# Mutating a minibinder against an OsmC family protein

The target is an OsmC family protein from Lentilactobacillus curieae.

Target sequence: MGKYVVHSTLRPLGTQVMNQTGGHAYLADEPAVAKGTDAAPNPVQYLLGAVGSCMSVTARNIENEEADLKIKKFKVDVYGETTTYPDGSSKVTSMDIKLTAETNLSPEDHNFL

Starting binder sequence: DNRFELDIRLGDGQINVTSDDELGERIVRIVIRLALKLAKLVPDVTVKVKLKVPSGEKLDVELDDGKVEVEIERRRRRR

Computed backbone of the complex, before any changes:
């Protein structure tokens, strides 16, 4: 069982947020039209990135566990949509993910029938 | 070929994974592992994986109980 924590602190400038976890730090913000400083990705973009990162790290873990597997290329494009409800709230309601990969596994590994 | 592409949609309480590519057994197992890992990030989702395999491909995939549905479509033999 893994436990994780991120400490998020609103900075005094715009919508800048400092996030700290495990000795790492990274900034979040909003674009200027949302009264941010456009200094970093916004929270939705980090959520999409977490999904893409999770899939990519998992692919590497699979490569490390599987005999004779080499992942030559691995790319994940994550597209998120938000929905604004009548009460003015919004949230990410769907994601479309395009995953492309190239490995050393070929049709030859499947032709031994 | 050595390449494949997946289309994955998260929404409406589901993770839907499909591909237009024909995938061999090892790639299918990798795809299912990726989908299951993604499902652990999103609570209370049903995972649906619909993939195509070449005719005659041996497929030995086991699924645990839960909210996972896998549909493997074999390519029609062209006899």
């Amino acid at each position: 069982m893994g436990k994780y924590v991120v400490h998020s602190t609103l900075r005094p400038l715009g919508t800048q947020v400092m996030n700290q976890t495990g000795g790492h730090a990274y900034l979040a913000d909003e674009p200027a039209v949302a009264k941010g400083t456009d200094a970093a990705p916004n929270p939705v973009q980090y959520l999409l990135g977490a999904v893409g990162s999770c899939m990519s790290v998992t692919a590497r873990n699979i490569e490390n566990e599987e005999a004779d597997l080499k992942i030559k290329k691995f790319k994940v494009d994550v597209y998120g949509e938000t929905t604004t409800y009548p009460d003015g709230s919004s949230k990410v309601t769907s994601m479309d993910i395009k995953l492309t990969a190239e490995t050393n596994l070929s049709p030859e590994d499947h032709n031994f029938l | 070929d050595n390449r494949f592409e997946l289309d994955i949609r998260l929404g409406d309480g589901q993770i839907n994974v499909t591909s237009d590519d024909e995938l061999g057994e090892r790639i299918v197992r990798i795809v299912i592992r990726l989908a299951l890992k993604l499902a652990k990030l999103v609570p209370d989702v049903t995972v649906k994986v619909k993939l195509k395999v070449p005719s005659g491909e041996k497929l030995d995939v086991e699924l645990d109980d839960g909210k996972v549905e896998v549909e493997i479509e074999r390519r029609r033999r062209r006899r």

All structures and binding effects described here are predicted by computer, and none has been measured in a laboratory.

## L6V and G24T

The mutant carrying L6V and G24T is predicted to bind worse than the starting design, which remains the incumbent. Binder L6, in the first strand, hydrogen bonds to the backbone of target L99 and rests against that residue, while loop residue G24 has no stable partner. The mutant cannot be placed reliably on the target, and either mutation could be responsible.

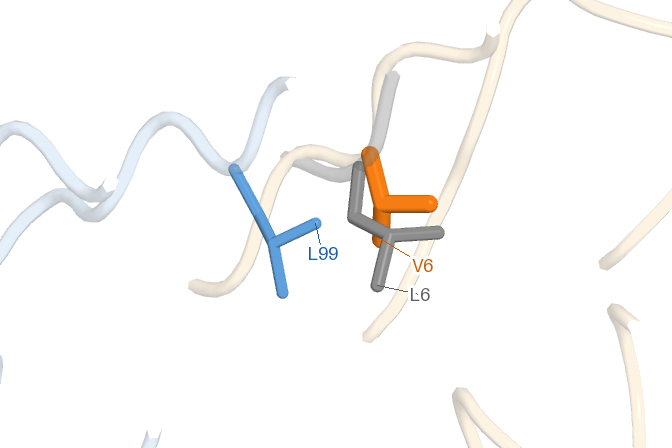
L6V beside target L99, with the old side chain in gray, the new one in orange and the target in blue. The close-ups each come from a single predicted structure, whose polar contacts are dashed; the description keeps to bonds found in a majority of the models.

## N2E, L10I, I27T and S55N

With N2E, L10I, I27T and S55N, predicted affinity rises, and this mutant becomes the incumbent. Binder E2 keeps the backbone hydrogen bond to target T103, adds one to L105, and lies against P107 instead of S106. Binder P54 also meets target P107. I10 preserves the contacts with target M95, T27 in the helix only grazes target L105 where isoleucine packed, and position 55 stays off the interface. Longer strand pairing may explain the gain, but no mutation is tested alone.

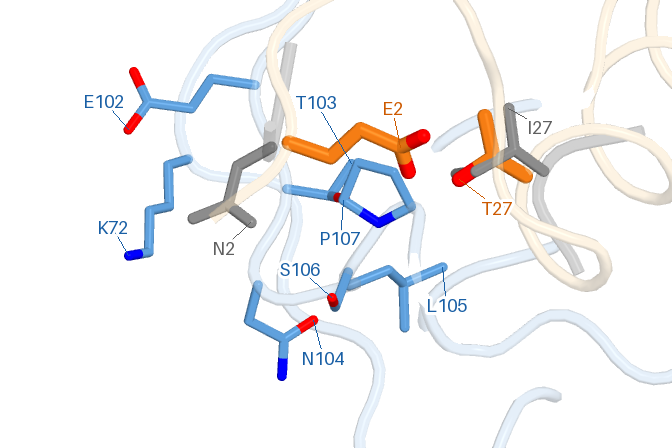
N2E and I27T with target K72 and the stretch from E102 to P107.

## D1Y, E5Y, L6E and I30V

Combining D1Y, E5Y, L6E and I30V gives a far poorer predicted binder, which is discarded. In the incumbent, D1 and E5 form salt bridges with target K72 and K98, L6 lies against target L99, and I30 touches target I62 and L69. The mutant has no trustworthy bound structure. Removing charge partners and putting a carboxylate beside a leucine are both plausible costs.

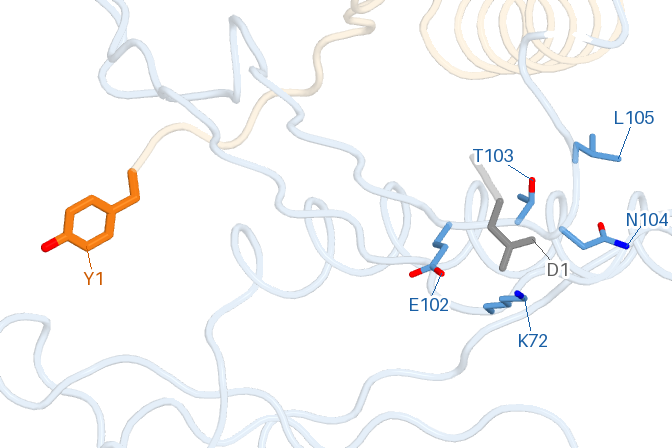
D1Y, laid onto the incumbent's pose, near target K72 and E102.

## L23W and V53N

The model makes the mutant with L23W and V53N much less likely to bind, so the incumbent stays. Binder L23, in a loop, grazes target P107, whereas W23 grazes F112. N53 keeps the valine's contact with target F112 and adds H110. Elsewhere, binder F4 reaches target L99, but binder R3 loses its packing and salt bridge with target E102. These shifts do not readily explain so large a drop.

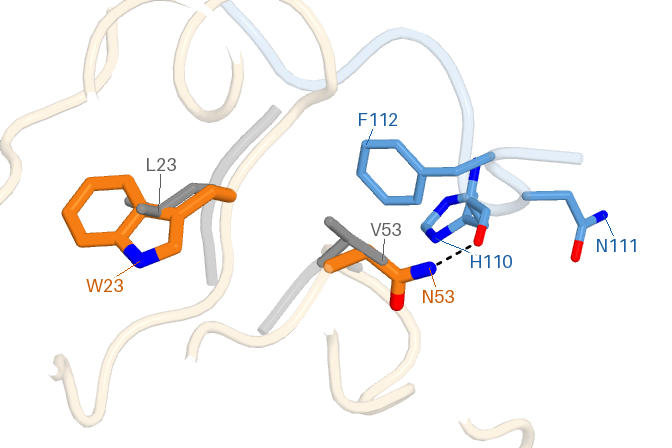
V53N and L23W with target H110, N111 and F112.

## D1E and L34I

D1E with L34I leaves predicted affinity about the same, and neither is kept. Binder E1 retains the salt bridge to target K72. In the helix, I34 keeps target F74 but exchanges T58 and I62 for M55, while binder I10 and L38 gain target I97 and V51, respectively. These conservative mutations seem to trade contacts of similar worth.

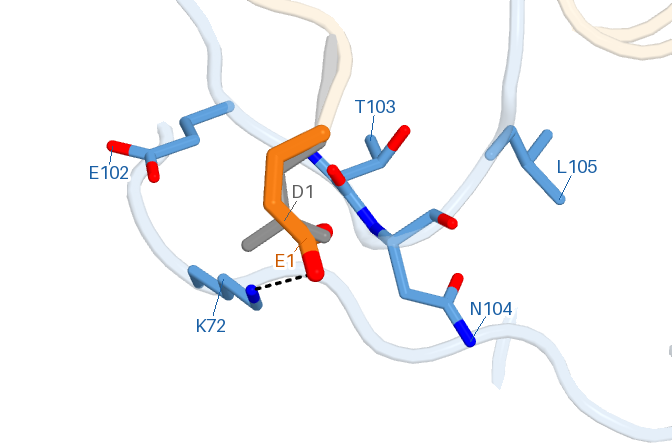
D1E beside target K72 and E102.

## G11K

The G11K mutant is predicted to bind about as well as the incumbent and is not adopted. In the binder's first strand, G11 only brushes target T93 and S94. Lysine settles against S94, but binder P54 loses target P107, possibly offsetting the new contact.

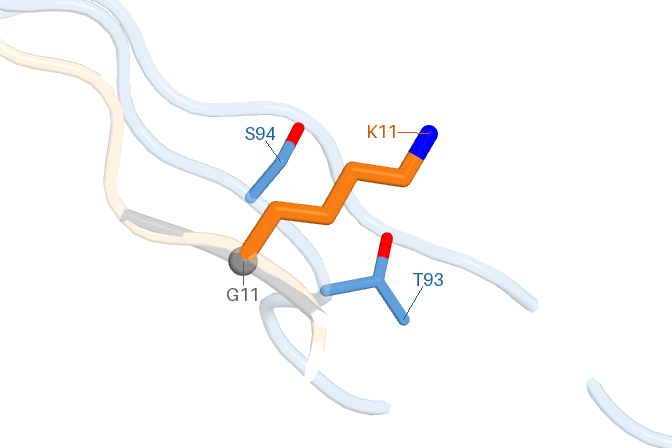
G11K next to target T93 and S94.

## D1S

On its own, D1S makes no appreciable difference to predicted binding, so the incumbent keeps D1. That aspartate pairs with target K72 but sits near the like charge of target E102. Serine gives up the salt bridge and hydrogen bonds to E102, while binder R3 loses its own bridge to E102. The gains and losses appear to cancel.

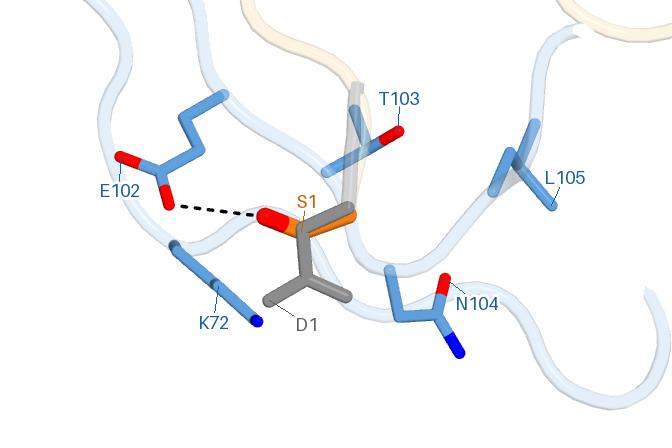
D1S with target K72 and E102 through L105.

## I8F

I8F yields an equally good predicted binder, and the incumbent is unchanged. Like isoleucine, binder F8 touches target M55 and I97 and bonds to the I97 backbone. The ring also reaches target L99, and binder I10 gains target I97, but binder L34 loses target F74. The site seems to accept a larger hydrophobic group without rewarding it.

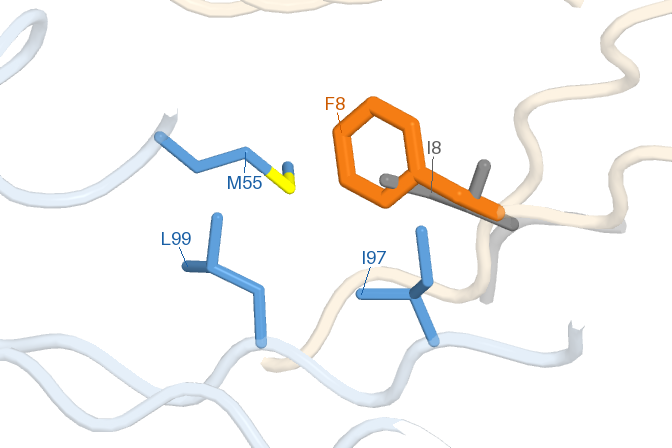
I8F among target M55, I97 and L99.

## R3K and P54A

With R3K and P54A, the mutant is about as likely to bind, by the model, and is set aside. Binder K3 still lies against target E102, without the arginine's salt bridge or its closeness to the like charge of target K73. A54 touches target P107 as proline does. Neither original side chain appears essential.

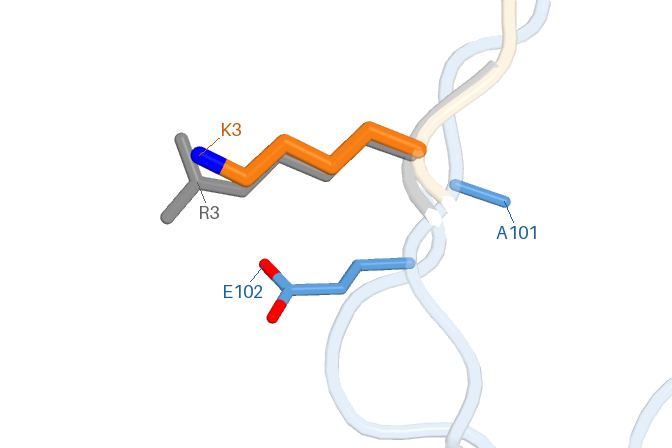
R3K alongside target A101 and E102.

## G24I

Predicted affinity falls sharply with G24I, and glycine is retained. Binder G24 sits in the loop just before the helix and only skims target P107. No dependable placement emerges for the mutant. A branched side chain may not fit here, or the loop may need a backbone conformation that glycine adopts more easily.

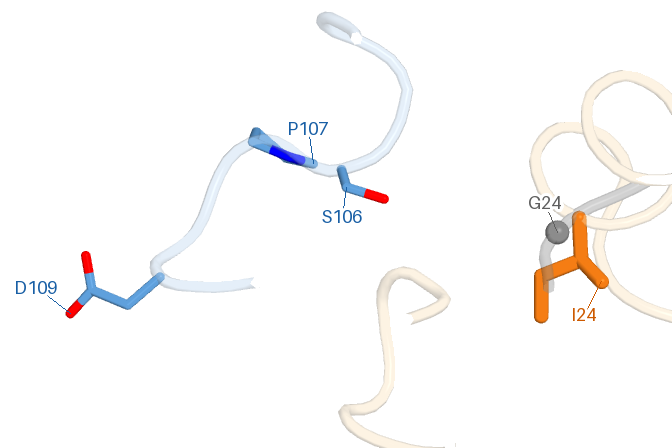
G24I near target S106, P107 and D109.

## D1S and V68K

Paired, D1S and V68K make a better predicted binder, which becomes the incumbent. Binder S1 again replaces the salt bridge to target K72 with a hydrogen bond to E102. Position 68, in the binder's fifth strand, has no lasting target contact as valine or lysine. Because D1S alone is neutral, V68K appears to matter, either by itself or together with S1, although its contacts do not show why.

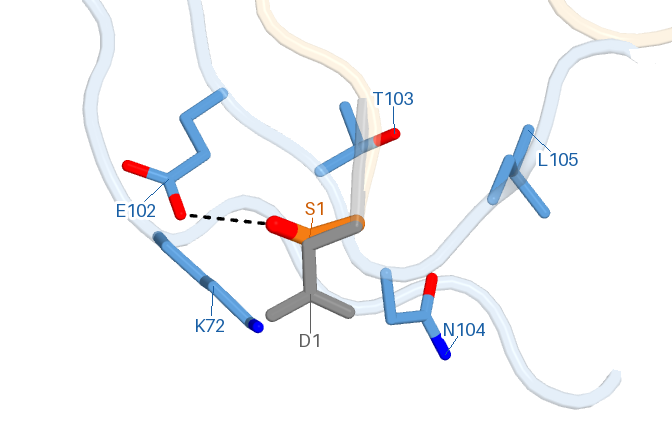
D1S facing target K72 and E102.

## E2N and K37Q

The mutant with E2N and K37Q is predicted to bind worse and is dropped. Binder N2 still pairs with target T103 and touches L105, S106 and P107, but its hydrogen bond to L105 no longer runs backbone to backbone. In the helix, Q37 keeps target T58 and loses C54. Binder R3 also parts from target E102. Weaker strand pairing or looser helix packing could account for the decline, despite some new contacts elsewhere.

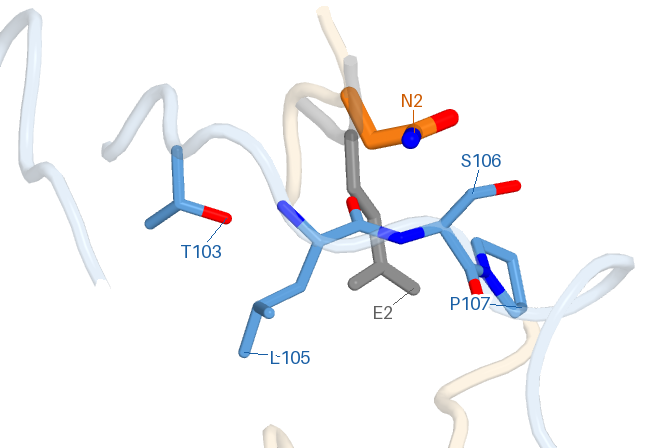
E2N with target T103, L105, S106 and P107.

## E2A and L6Y

E2A and L6Y together make binding far less likely, by the model, and the incumbent stands. Both alter the binder's first strand, where E2 pairs with target T103 and L105, and L6 with target L99. The mutant's position on the target is uncertain. Since alanine can still make backbone hydrogen bonds, crowding by tyrosine is a reasonable but unproven explanation.

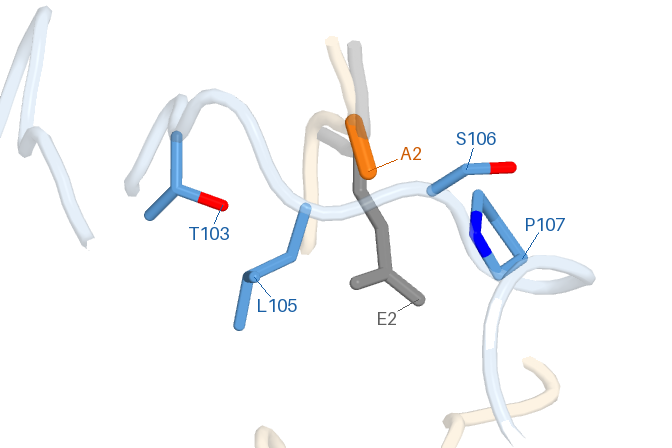
E2A beside target T103 and L105 through P107.

## E5G, G11L, G24L and E25L

Under E5G, G11L, G24L and E25L, predicted affinity falls steeply, and none is carried forward. Binder E5 lies against target K98 and T100 and forms a salt bridge with K98, whereas G11, G24 and E25 make only glancing contacts. The model finds no convincing complex. Glycine at position 5 removes a charge pair and may loosen the strand, while G24L may repeat the difficulty of G24I.

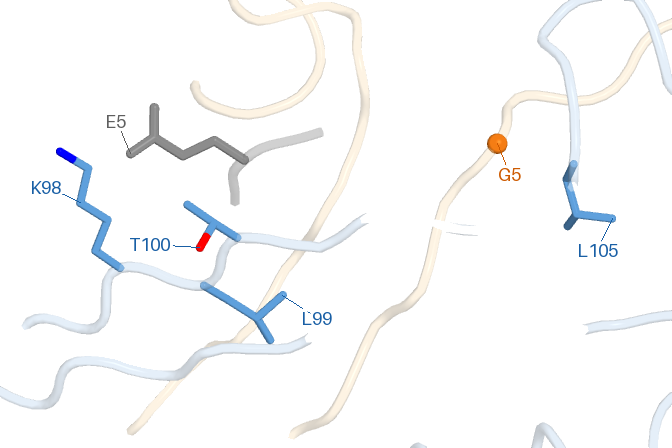
E5G, laid onto the incumbent's pose, with target K98, L99, T100 and L105.

## F4K and L34M

F4K with L34M produces a much poorer predicted binder, which is rejected. Binder K4 keeps the backbone bond to target A101 but loses the ring's packing there. M34 retains target F74 and trades T58, A59 and I62 for M55. Binder S1 also lets go of target E102, and binder E2 loses its pairing with target L105 and its contact with P107. Losing the aromatic ring may unsettle this end of the strand, though L34M could contribute.

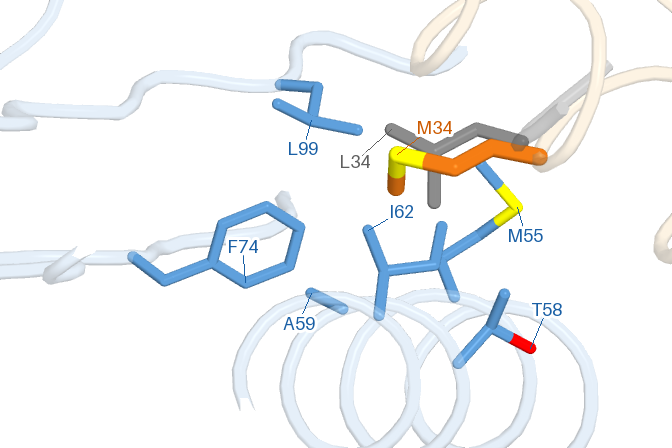
L34M among target M55, T58, A59, I62 and F74.

## L6A, R26W, L34A and L38Y

The combination of L6A, R26W, L34A and L38Y is predicted to bind far worse, leaving the incumbent in place. With no reliable structure for the mutant, only the old contacts offer clues. The alanines shorten binder leucines that meet target L99 and the patch of T58, A59, I62 and F74. R26W removes the charge that pairs with target E66, and L38Y puts a larger group where leucine meets target M55. Any of these could hurt.

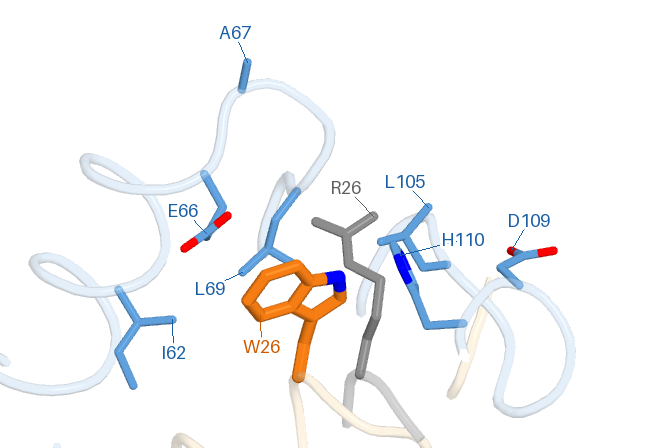
R26W near target E66, A67, L69 and L105.

## V42F

The single mutant V42F is predicted to bind better and takes over as the incumbent. Binder V42, in the loop after the helix, makes no consistent contact, but phenylalanine reaches target M95, which binder I10 also touches. Aromatic rings pack well against methionine, so the gain probably comes from extending the hydrophobic interface.

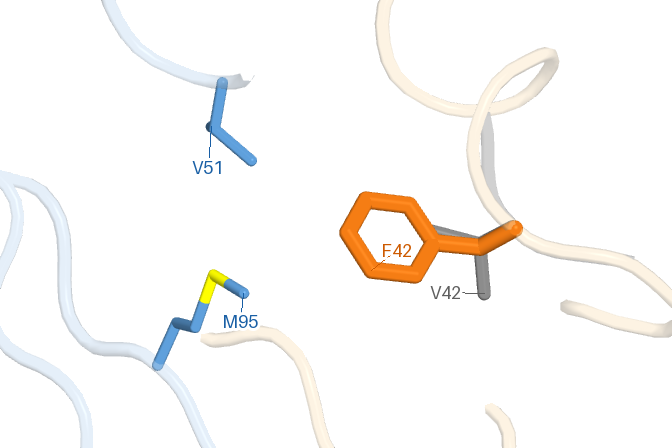
V42F with target V51 and M95.

## E25N, R26W, L34I and K37L

Predicted affinity falls with E25N, R26W, L34I and K37L, so the binder's helix stays as it is. N25 keeps target F112. W26 still touches target L105 but loses the arginine's salt bridge to E66 and hydrogen bond to the A67 backbone. I34 and L37 both leave target T58 and meet M55. As L34I is tolerated alongside D1E, the lost polar contacts of R26 are a likelier cause, though not an isolated one.

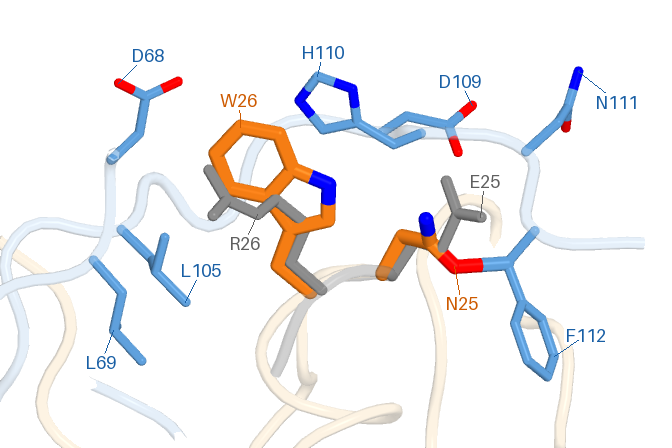
R26W and E25N with target L69, L105 and D109 through F112.

## L6R

By the model, L6R makes the design far less likely to bind, and leucine stays. Binder L6 lies against target L99, and the mutant cannot be positioned with confidence. Arginine probably brings too much length and charge to a hydrophobic site. A need for leucine's particular fit would also agree with the poorer mutants containing V6, E6, Y6 or A6, although each has other mutations.

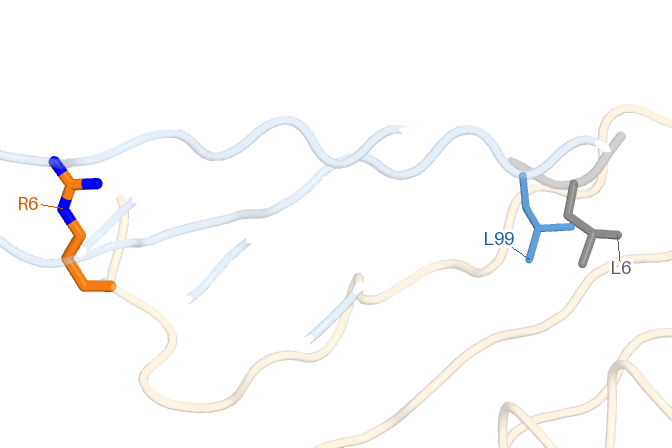
L6R, laid onto the incumbent's pose, beside target L99.

## The final design and what the target wants

The best design is the incumbent established by V42F. It carries D1S, N2E, L10I, I27T, V42F, S55N and V68K, has a confidently modelled interface, and is predicted to bind far better than the start.

Final binder sequence: SERFELDIRIGDGQINVTSDDELGERTVRIVIRLALKLAKLFPDVTVKVKLKVPNGEKLDVELDDGKKEVEIERRRRRR

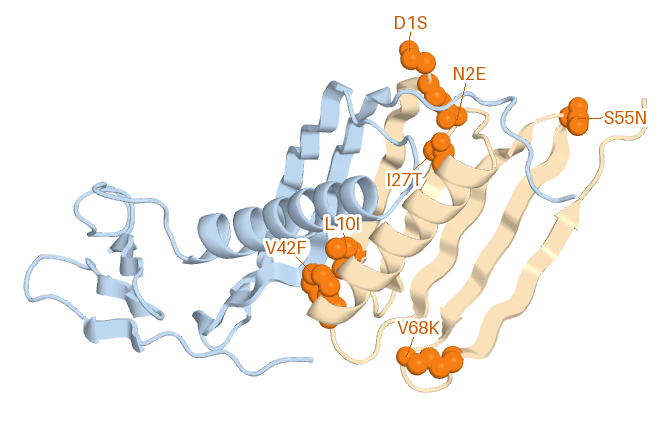
The final complex, with the target in pale blue, the binder in pale orange and side chains that differ from the start as orange spheres.

The predictions favor a binder strand whose positions 2, 4, 6, 8 and 10 pair with the target backbone from L105 to M95. Hydrophobic side chains suit most of this row: leucine at 6 has the clearest support, phenylalanine at 4 seems worth keeping, 8 accepts isoleucine or phenylalanine, and 10 accepts leucine or isoleucine. Glutamate at 2 accompanies the longer pairing, and binder E5 and R9 complement target K98 and D96.

They also favor a helix that lays nonpolar I30, L34, L38 and L41 on the target surface around V51, M55, I62 and F74. At its borders, binder R26 and R33 offer positive charge to target E66, R33 also pairs with target E65, and binder K37 lies against target C54 and T58. An aromatic ring at binder position 42 extends the packing at target M95. Lysine at binder position 68 is favored in the company of S1, for reasons the interface does not reveal.

The predictions argue most directly against arginine at binder position 6 and a bulky replacement for G24. With less certainty, because the mutations come in groups, they disfavor other replacements for L6, a charge at position 4, loss of the polar contacts of E5 or R26, and L23W combined with V53N.